# Fitting a nanobody to the loops of a KaiB domain

How does a binder grip a surface made largely of loops? Such a site mixes nonpolar side chains, charged groups and exposed backbone, and any polar group stripped of water needs a new partner. Our target is a KaiB domain-containing protein from Cyanobacteriota, and our binder is a nanobody of 118 residues.

Target sequence: MGKDWQFEVYFLPDSRYGGRGMLQELRKLLQQRLGENYELMEIDVGAAPEQAEANRVVAIPTLIRRRPLPECRYLGAIDAAKLDCLLELPTQELQ

Starting nanobody: QVQLVEYGGGSVQAGGYLRLSCVASGSDFSPLILGWYRQAPGKERELVASISFLGRTKYADSVKGRFTISRDNAKNTVYLQMNSLKPEDTAVYYCAAGAYSGSTLDYWGQGTQVTVSS

Here is the predicted structure of the unmutated complex.
Amino acid sequence: MGKDWQFEVYFLPDSRYGGRGMLQELRKLLQQRLGENYELMEIDVGAAPEQAEANRVVAIPTLIRRRPLPECRYLGAIDAAKLDCLLELPTQELQ
Amino acid sequence: QVQLVEYGGGSVQAGGYLRLSCVASGSDFSPLILGWYRQAPGKERELVASISFLGRTKYADSVKGRFTISRDNAKNTVYLQMNSLKPEDTAVYYCAAGAYSGSTLDYWGQGTQVTVSS
Repeated sequence: MGKDWQFEVYFLPDSRYGGRGMLQELRKLLQQRLGENYELMEIDVGAAPEQAEANRVVAIPTLIRRRPLPECRYLGAIDAAKLDCLLELPTQELQ
Repeated sequence: QVQLVEYGGGSVQAGGYLRLSCVASGSDFSPLILGWYRQAPGKERELVASISFLGRTKYADSVKGRFTISRDNAKNTVYLQMNSLKPEDTAVYYCAAGAYSGSTLDYWGQGTQVTVSS
């Protein structure tokens, strides 16, 4: 509540593309672009496989923008260019 | 998005063998579940075998002991070694990707024909 941007990232800690290094970079990029105006839920798919299934996550890493609507997702390693594309996607003016 | 491409289908005599491969295209992700399904004319598509990112496998009873699934995570590729082929194995074989532990498969290849003649 109070945050305009809400994300979930699905990962495996020791994987090449969706591991701890990717999480560190993602946190840095989000802070640089959004300051404190975001929340990021980090979901370890090995520890919570049912959550990955419920959200139809088929590969790691997967980043889901829950807010602003509409929801959207990106599959693959997340770098600055990819995050900027995600942040520039159209948002709904009405919910 | 995940794109899946199958290779290795063809015609073979009963008792023969084939090896299918499927490449999950993309350079920067790791698919969680990869699997093989098959569909014979007039029948429902059925699971043949699946394998998780961590190597856990499942097999249909009809292929246990004859088929082996494996994956190469570095290449995002899944393989199906099919031995002791029978005419009943004749089908279009589809590569599929799904969620971890998943009952949900969201991505499918175009399929490759396997024909086993007696």

Every structure and effect described here is computed, not measured. Numbering is sequential along each chain, with no antibody scheme. Replacements are always in the binder, and each step modifies the running best, initially the starting nanobody.

## 1. D28L, D106N and Y107N

In CDR1, D28 lies against target Y17, G76 and A77, hydrogen bonding to the A77 backbone. In CDR3, D106 and Y107 rest on target V58.

Introducing these replacements is predicted to lower binding sharply. The variant has no reliable placement on the target. Two loops change together, so we cannot single out a cause.

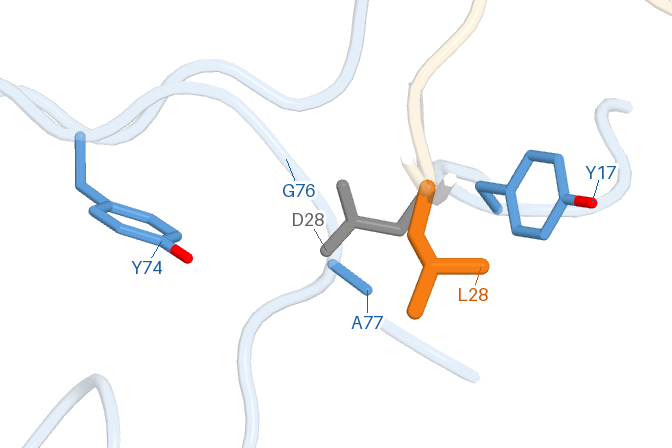
D28L near target Y17, G76 and A77, with the old side chain gray, the new one orange and target residues blue. Only one of the repeated predictions is pictured each time, with dashes for its possible hydrogen bonds; the text goes by what most predictions agree on, which may be fewer bonds.

## 2. P31I

P31, in CDR1, only grazes target V58 and A59.

P31I likely makes the nanobody a much looser binder, and its position becomes uncertain. Proline restricts the backbone, so it may help shape this version of the loop.

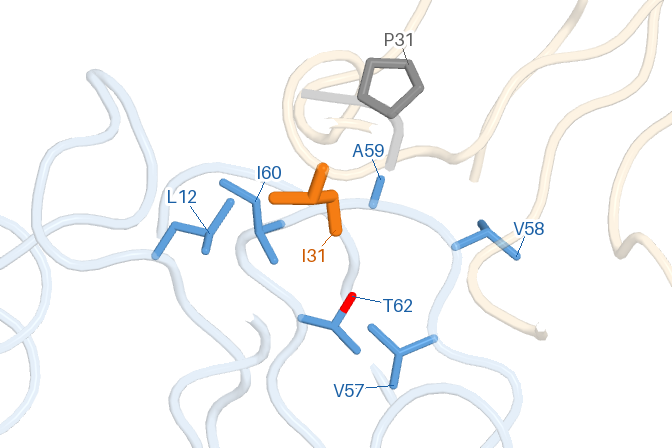
P31I, laid onto the earlier design's pose, near target V58, A59 and I60.

## 3. D28T and S30F

D28 bonds to target A77, while S30, also in CDR1, touches target I60 and pairs with its backbone.

For this variant, the modelled interface binds worse. F30 keeps the pairing and reaches target L12. T28 retains the backbone bond to A77 but loses the side-chain bond and the packing on Y17 and G76, which may outweigh the added nonpolar contact.

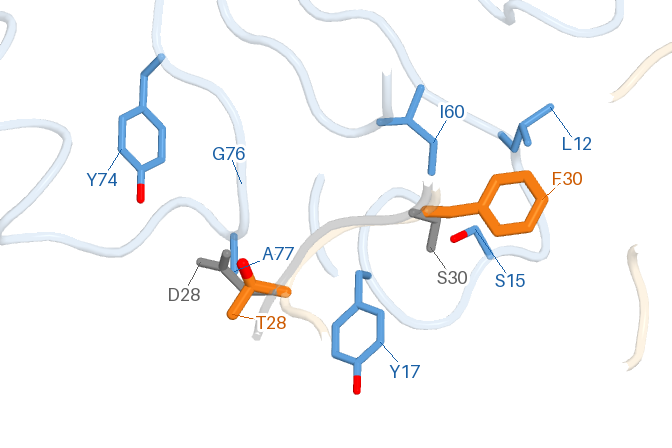
D28T and S30F with target L12, Y17, I60 and A77.

## 4. S27Y

S27, in CDR1, makes a backbone hydrogen bond to target Y17.

Here S27Y greatly lowers predicted binding, leaving no dependable pose. A bulky ring may disturb the loop, although the contacts do not establish why.

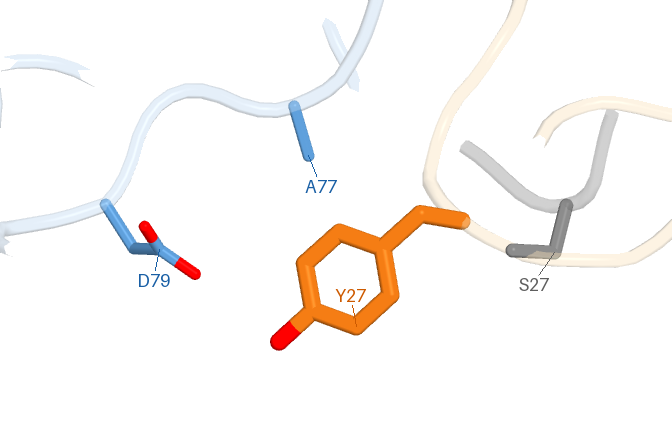
S27Y near target A77 and D79.

## 5. D28I and F29W

D28 bonds to target A77, and its neighbor F29 sits against target A59 and L75.

Against the running best, this pair likely loses on binding. No convincing arrangement emerges. Either the missing carboxylate or the larger ring could be responsible.

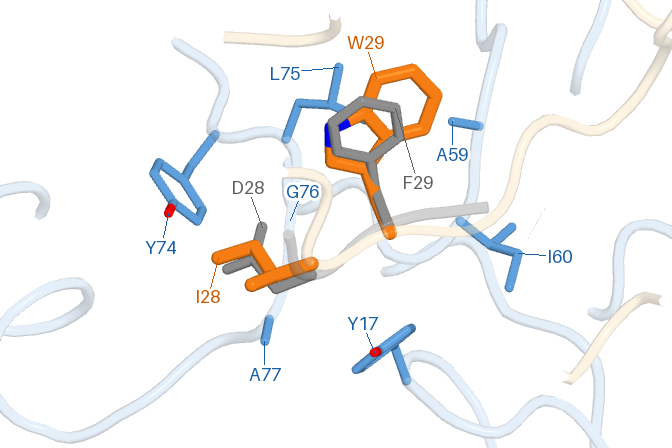
D28I and F29W with target A59, L75, G76 and A77.

## 6. F29L and P31T

F29 covers target A59 and L75, while P31 brushes target V58 and A59.

Introducing both replacements is expected to weaken binding substantially, and the complex cannot be placed with confidence. A smaller nonpolar group and a freer backbone may each contribute.

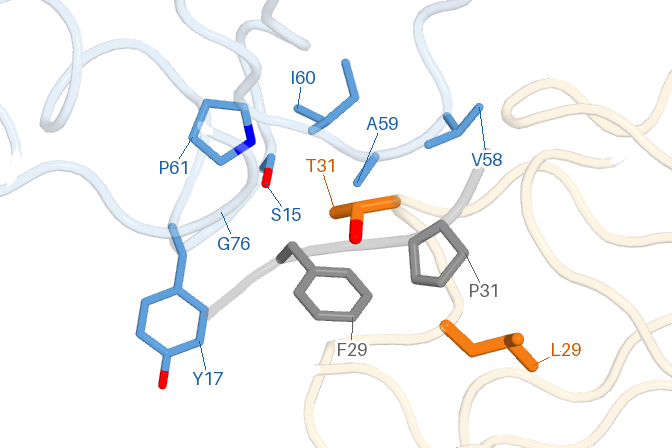
F29L and P31T near target V58, A59, I60 and G76.

## 7. F29P, T104G and D106R

F29 contacts target A59 and L75. In CDR3, T104 skims target R56 and D106 rests on target V58.

These replacements likely make a looser binder. P29 keeps both contacts and adds target G76, and binder S27 now packs against target Y17. However, G104 and R106 make no lasting contact, and binder D28 loses its backbone pairing with target A77. Placing arginine near target R56 may also cause repulsion.

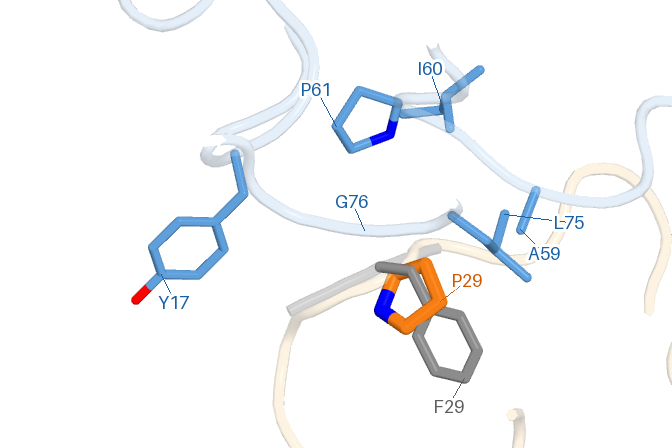
F29P with target A59, L75 and G76.

## 8. S30L

S30 touches target I60, and their backbones form a hydrogen bond.

For the S30L variant, the interface is predicted to bind better, making it the running best. L30 preserves the bond and packs against both I60 and target Y17, which binder D28 relinquishes. Binder F53 gains contact with target V45 and G46, and binder Y100 gains a backbone bond to target E53. Leucine plausibly covers the nonpolar surface between I60 and Y17 better than serine can.

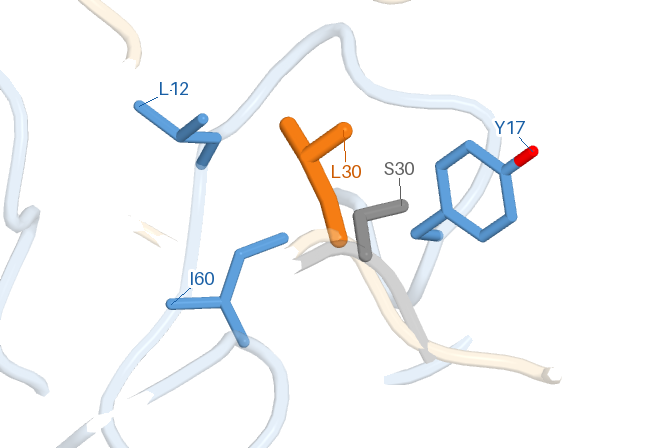
S30L with target L12, Y17 and I60.

## 9. D28I

D28 now touches target G76 and A77, and its side chain bonds to the A77 backbone.

Here D28I lowers computed binding. I28 touches G76 and pairs with A77 through its backbone, but its hydrocarbon side chain cannot accept a hydrogen bond. Binder Y100 and S101 also lose bonds to target E53. This isolated replacement suggests that the aspartate's polar contact matters.

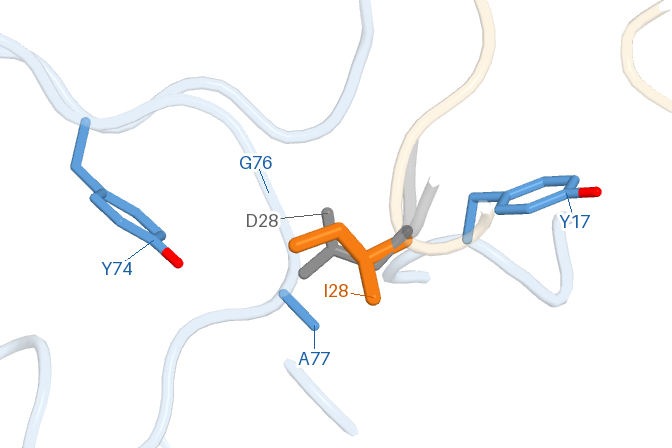
D28I with target Y17, G76 and A77.

## 10. L32I, A99H and S101H

L32, in CDR1, lies along target V57 through I60 and pairs with the V58 backbone. In CDR3, A99 grazes target E53, V57 and V58, while S101 hydrogen bonds to E53.

Against the running best, this combination likely loses on binding. I32 retains the leucine's contacts and H99 reaches target R56, but H101 has no stable partner. Binder Y100 and S103 also release target E53, so weakened bonding around that glutamate is a plausible cause.

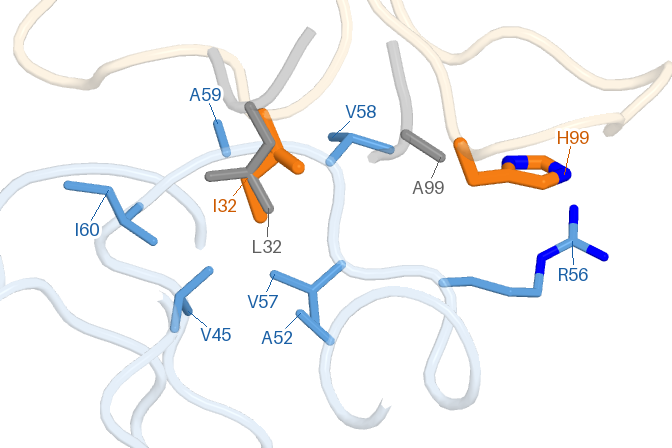
L32I and A99H with target R56, V57, V58, A59 and I60.

## 11. P31I and S101H

P31 lightly touches target V58 and A59, and S101 bonds to target E53.

Introducing this pair is predicted to raise binding, and both replacements carry forward. The contacts explain little: I31 remains marginal, H101 finds no consistent partner, and binder Y100 trades its bond to target E53 for packing. P31I alone fared badly in step 2, so its effect appears to depend on the surrounding sequence, which now includes L30 and H101.

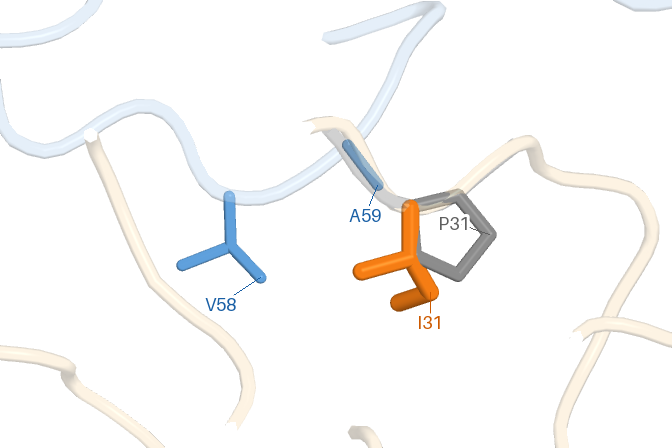
P31I beside target V58 and A59.

## 12. I31R

I31 makes only glancing contact with target V58 and A59.

I31R likely makes a far looser binder, with no trustworthy pose. A long, charged side chain may be hard to accommodate beside these nonpolar residues.

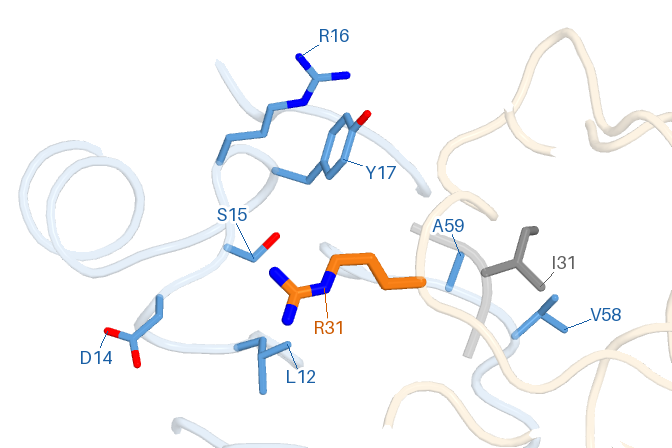
I31R, laid onto the earlier design's pose, near target R16, Y17, V58 and A59.

## 13. F29L, F53I and Y107L

F29 contacts target A59 and L75. Binder F53, in CDR2, covers target L12, V45 and G46, and Y107 rests on target V58.

For this variant, the modelled interface binds worse. L29 keeps its partners and adds G76, and binder Y100 bonds to target R56. However, I53 reaches only L12, and L107 leaves V58. Removing three rings may cost too much packing, but their separate effects are unknown.

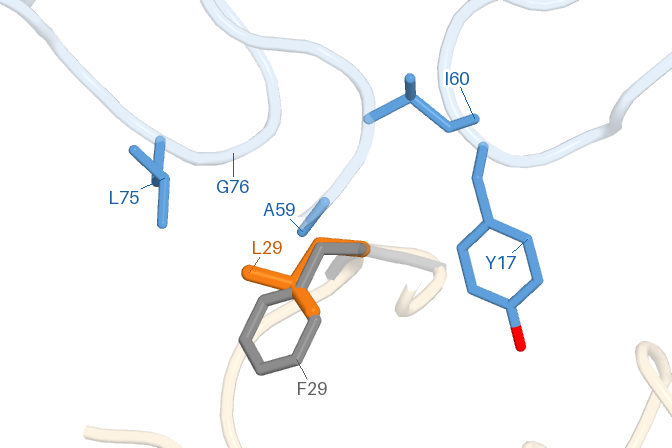
F29L with target A59, L75 and G76.

## 14. F53K

Binder F53 spans target L12, V45 and G46.

Here F53K lowers predicted binding steeply. K53 retains only L12. Binder L32 loses target V57 and binder Y100 loses its packing on target E53, although D28 regains backbone pairing with target A77. Lysine probably suits this nonpolar patch poorly because nothing there balances its charge.

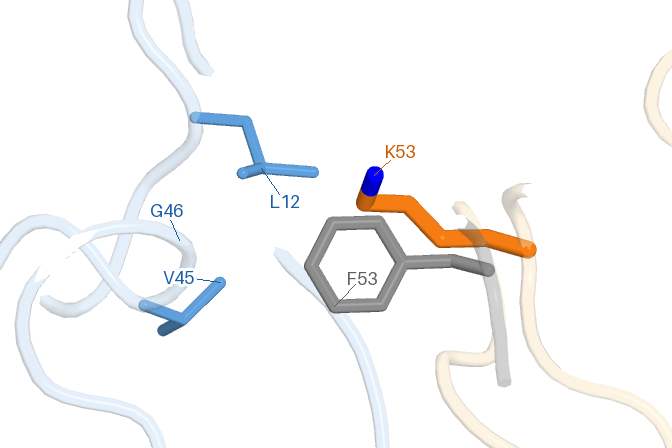
F53K with target L12, V45 and G46.

## 15. D28N and A99S

In the running best, D28 only skims target Y17, P61, G76 and A77, while A99 grazes target E53 and V57.

Against that design, this pair likely loses on binding. N28 settles against Y17 as binder L30 loses it, and S99 touches target R56. Removing the negative charge may unsettle CDR1, but the serine's contribution cannot be separated.

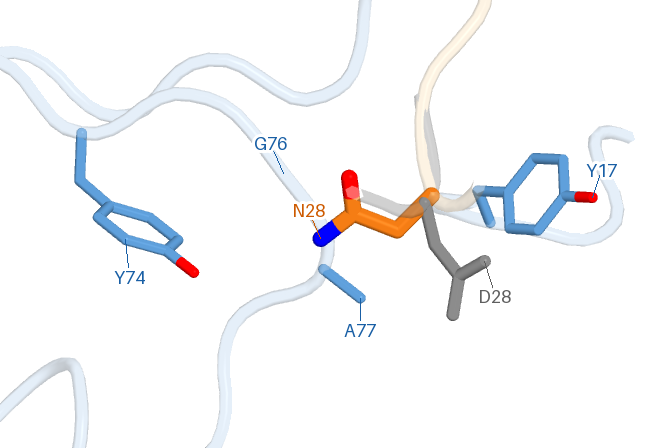
D28N with target Y17, G76 and A77.

## 16. S27T and L32Y

S27 currently has no lasting target contact. L32 nestles among target V45 and V57 through I60, pairing with the V58 backbone.

Introducing these replacements is expected to lower binding drastically, and no clear pose remains. Tyrosine may be too large for the leucine's site, though T27 could also contribute.

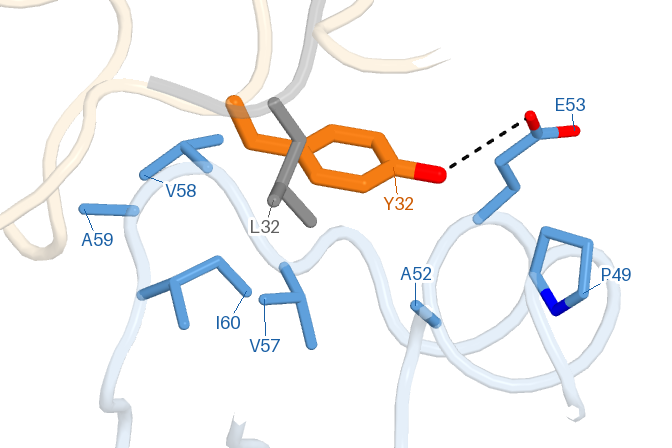
L32Y with target V57, V58, A59 and I60.

## 17. L30S and A99S

L30 packs against target Y17 and I60 and pairs with the I60 backbone. A99 lies at the fringe of target E53 and V57.

This pair likely makes a much looser binder, whose placement is unresolved. Reversing step 8 is the natural suspect, since serine offers little nonpolar surface, but A99S is present too.

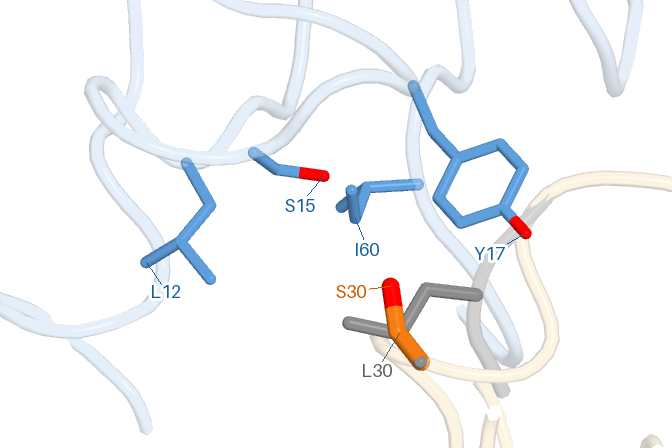
L30S, laid onto the earlier design's pose, near target L12, Y17 and I60.

## 18. I33S, F53V and A99S

I33, in CDR1, brushes target V58. Binder F53 covers target L12, V45 and G46, and A99 grazes target E53 and V57.

For this variant, the interface is predicted to bind better, and it becomes the running best. S33 makes no persistent contact and V53 keeps only L12, but S99 hydrogen bonds to target E53. Backbone bonds return from binder S27, D28 and Y100 to target Y17, A77 and E53, respectively, while L30 loses its packing on Y17 and Y100 its packing on E53.

The smaller side chains may let the loops settle into better bonding positions. No single replacement earns the credit, and A99S also appeared in two losing variants.

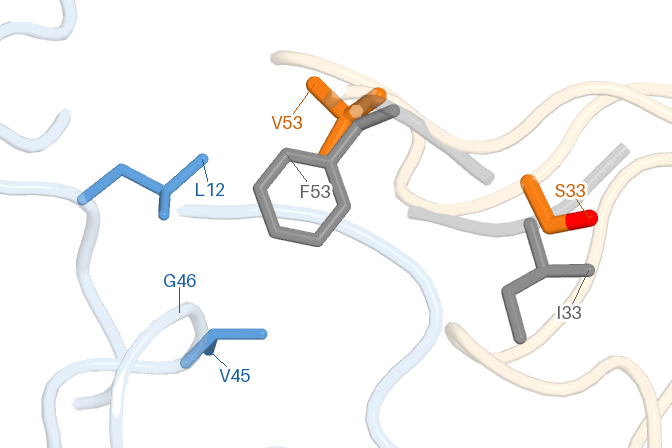
F53V and I33S, with target L12, V45 and G46.

## 19. L30K

L30 lies against target I60, their backbones hydrogen bonded.

Here L30K greatly lowers computed binding, and the nanobody has no well-defined position. As with lysine at binder position 53, the likely difficulty is a charge beside nonpolar surface.

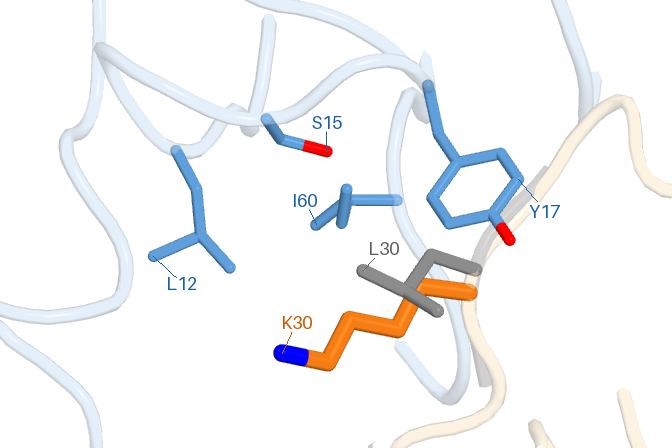
L30K near target L12, Y17 and I60.

## What this target wants from a binder

The overall best comes from step 18 and carries S30L, P31I, I33S, F53V, A99S and S101H. Its interface is modelled with confidence, and its predicted binding is far better than at the start.

Final nanobody: QVQLVEYGGGSVQAGGYLRLSCVASGSDFLILSLGWYRQAPGKERELVASISVLGRTKYADSVKGRFTISRDNAKNTVYLQMNSLKPEDTAVYYCAAGSYHGSTLDYWGQGTQVTVSS

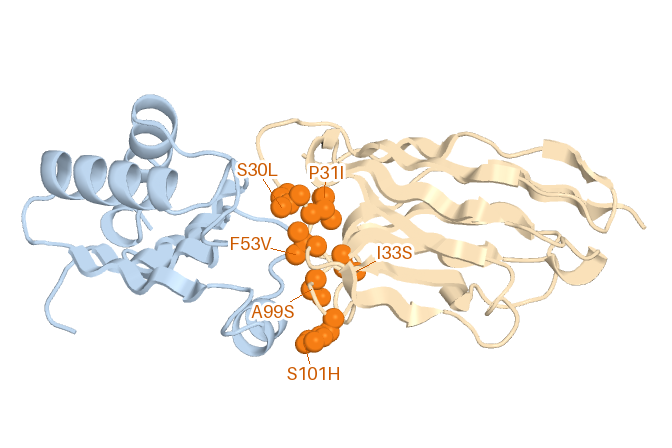
The final complex, with the target pale blue, the binder pale orange and side chains that differ from the start as orange spheres.

The predictions favor a CDR1 that combines backbone pairing with nonpolar packing. Binder L30 and L32 bond to the backbones of target I60 and V58 while covering nearby hydrophobic surface, and F29 covers target A59 and L75. Leucine at 30 is the one improvement demonstrated in isolation. Binder position 53 favors a nonpolar group against target L12, though it need not be aromatic.

Around this core, the predictions favor polar partners. Binder D28 bonds to target A77 and, in the final model, forms a salt bridge with target K82; every variant replacing it fares worse. In CDR3, S99 through S103 surround target E53 with hydrogen bonds, and H101 now also bonds to target E50. Binder D106 forms a salt bridge with target R56 and joins Y107 against target V58.

The predictions argue against positive charge at binder positions 30, 31 and 53, against tyrosine at 27 and, less certainly, at 32, and against giving up the aspartate at 28.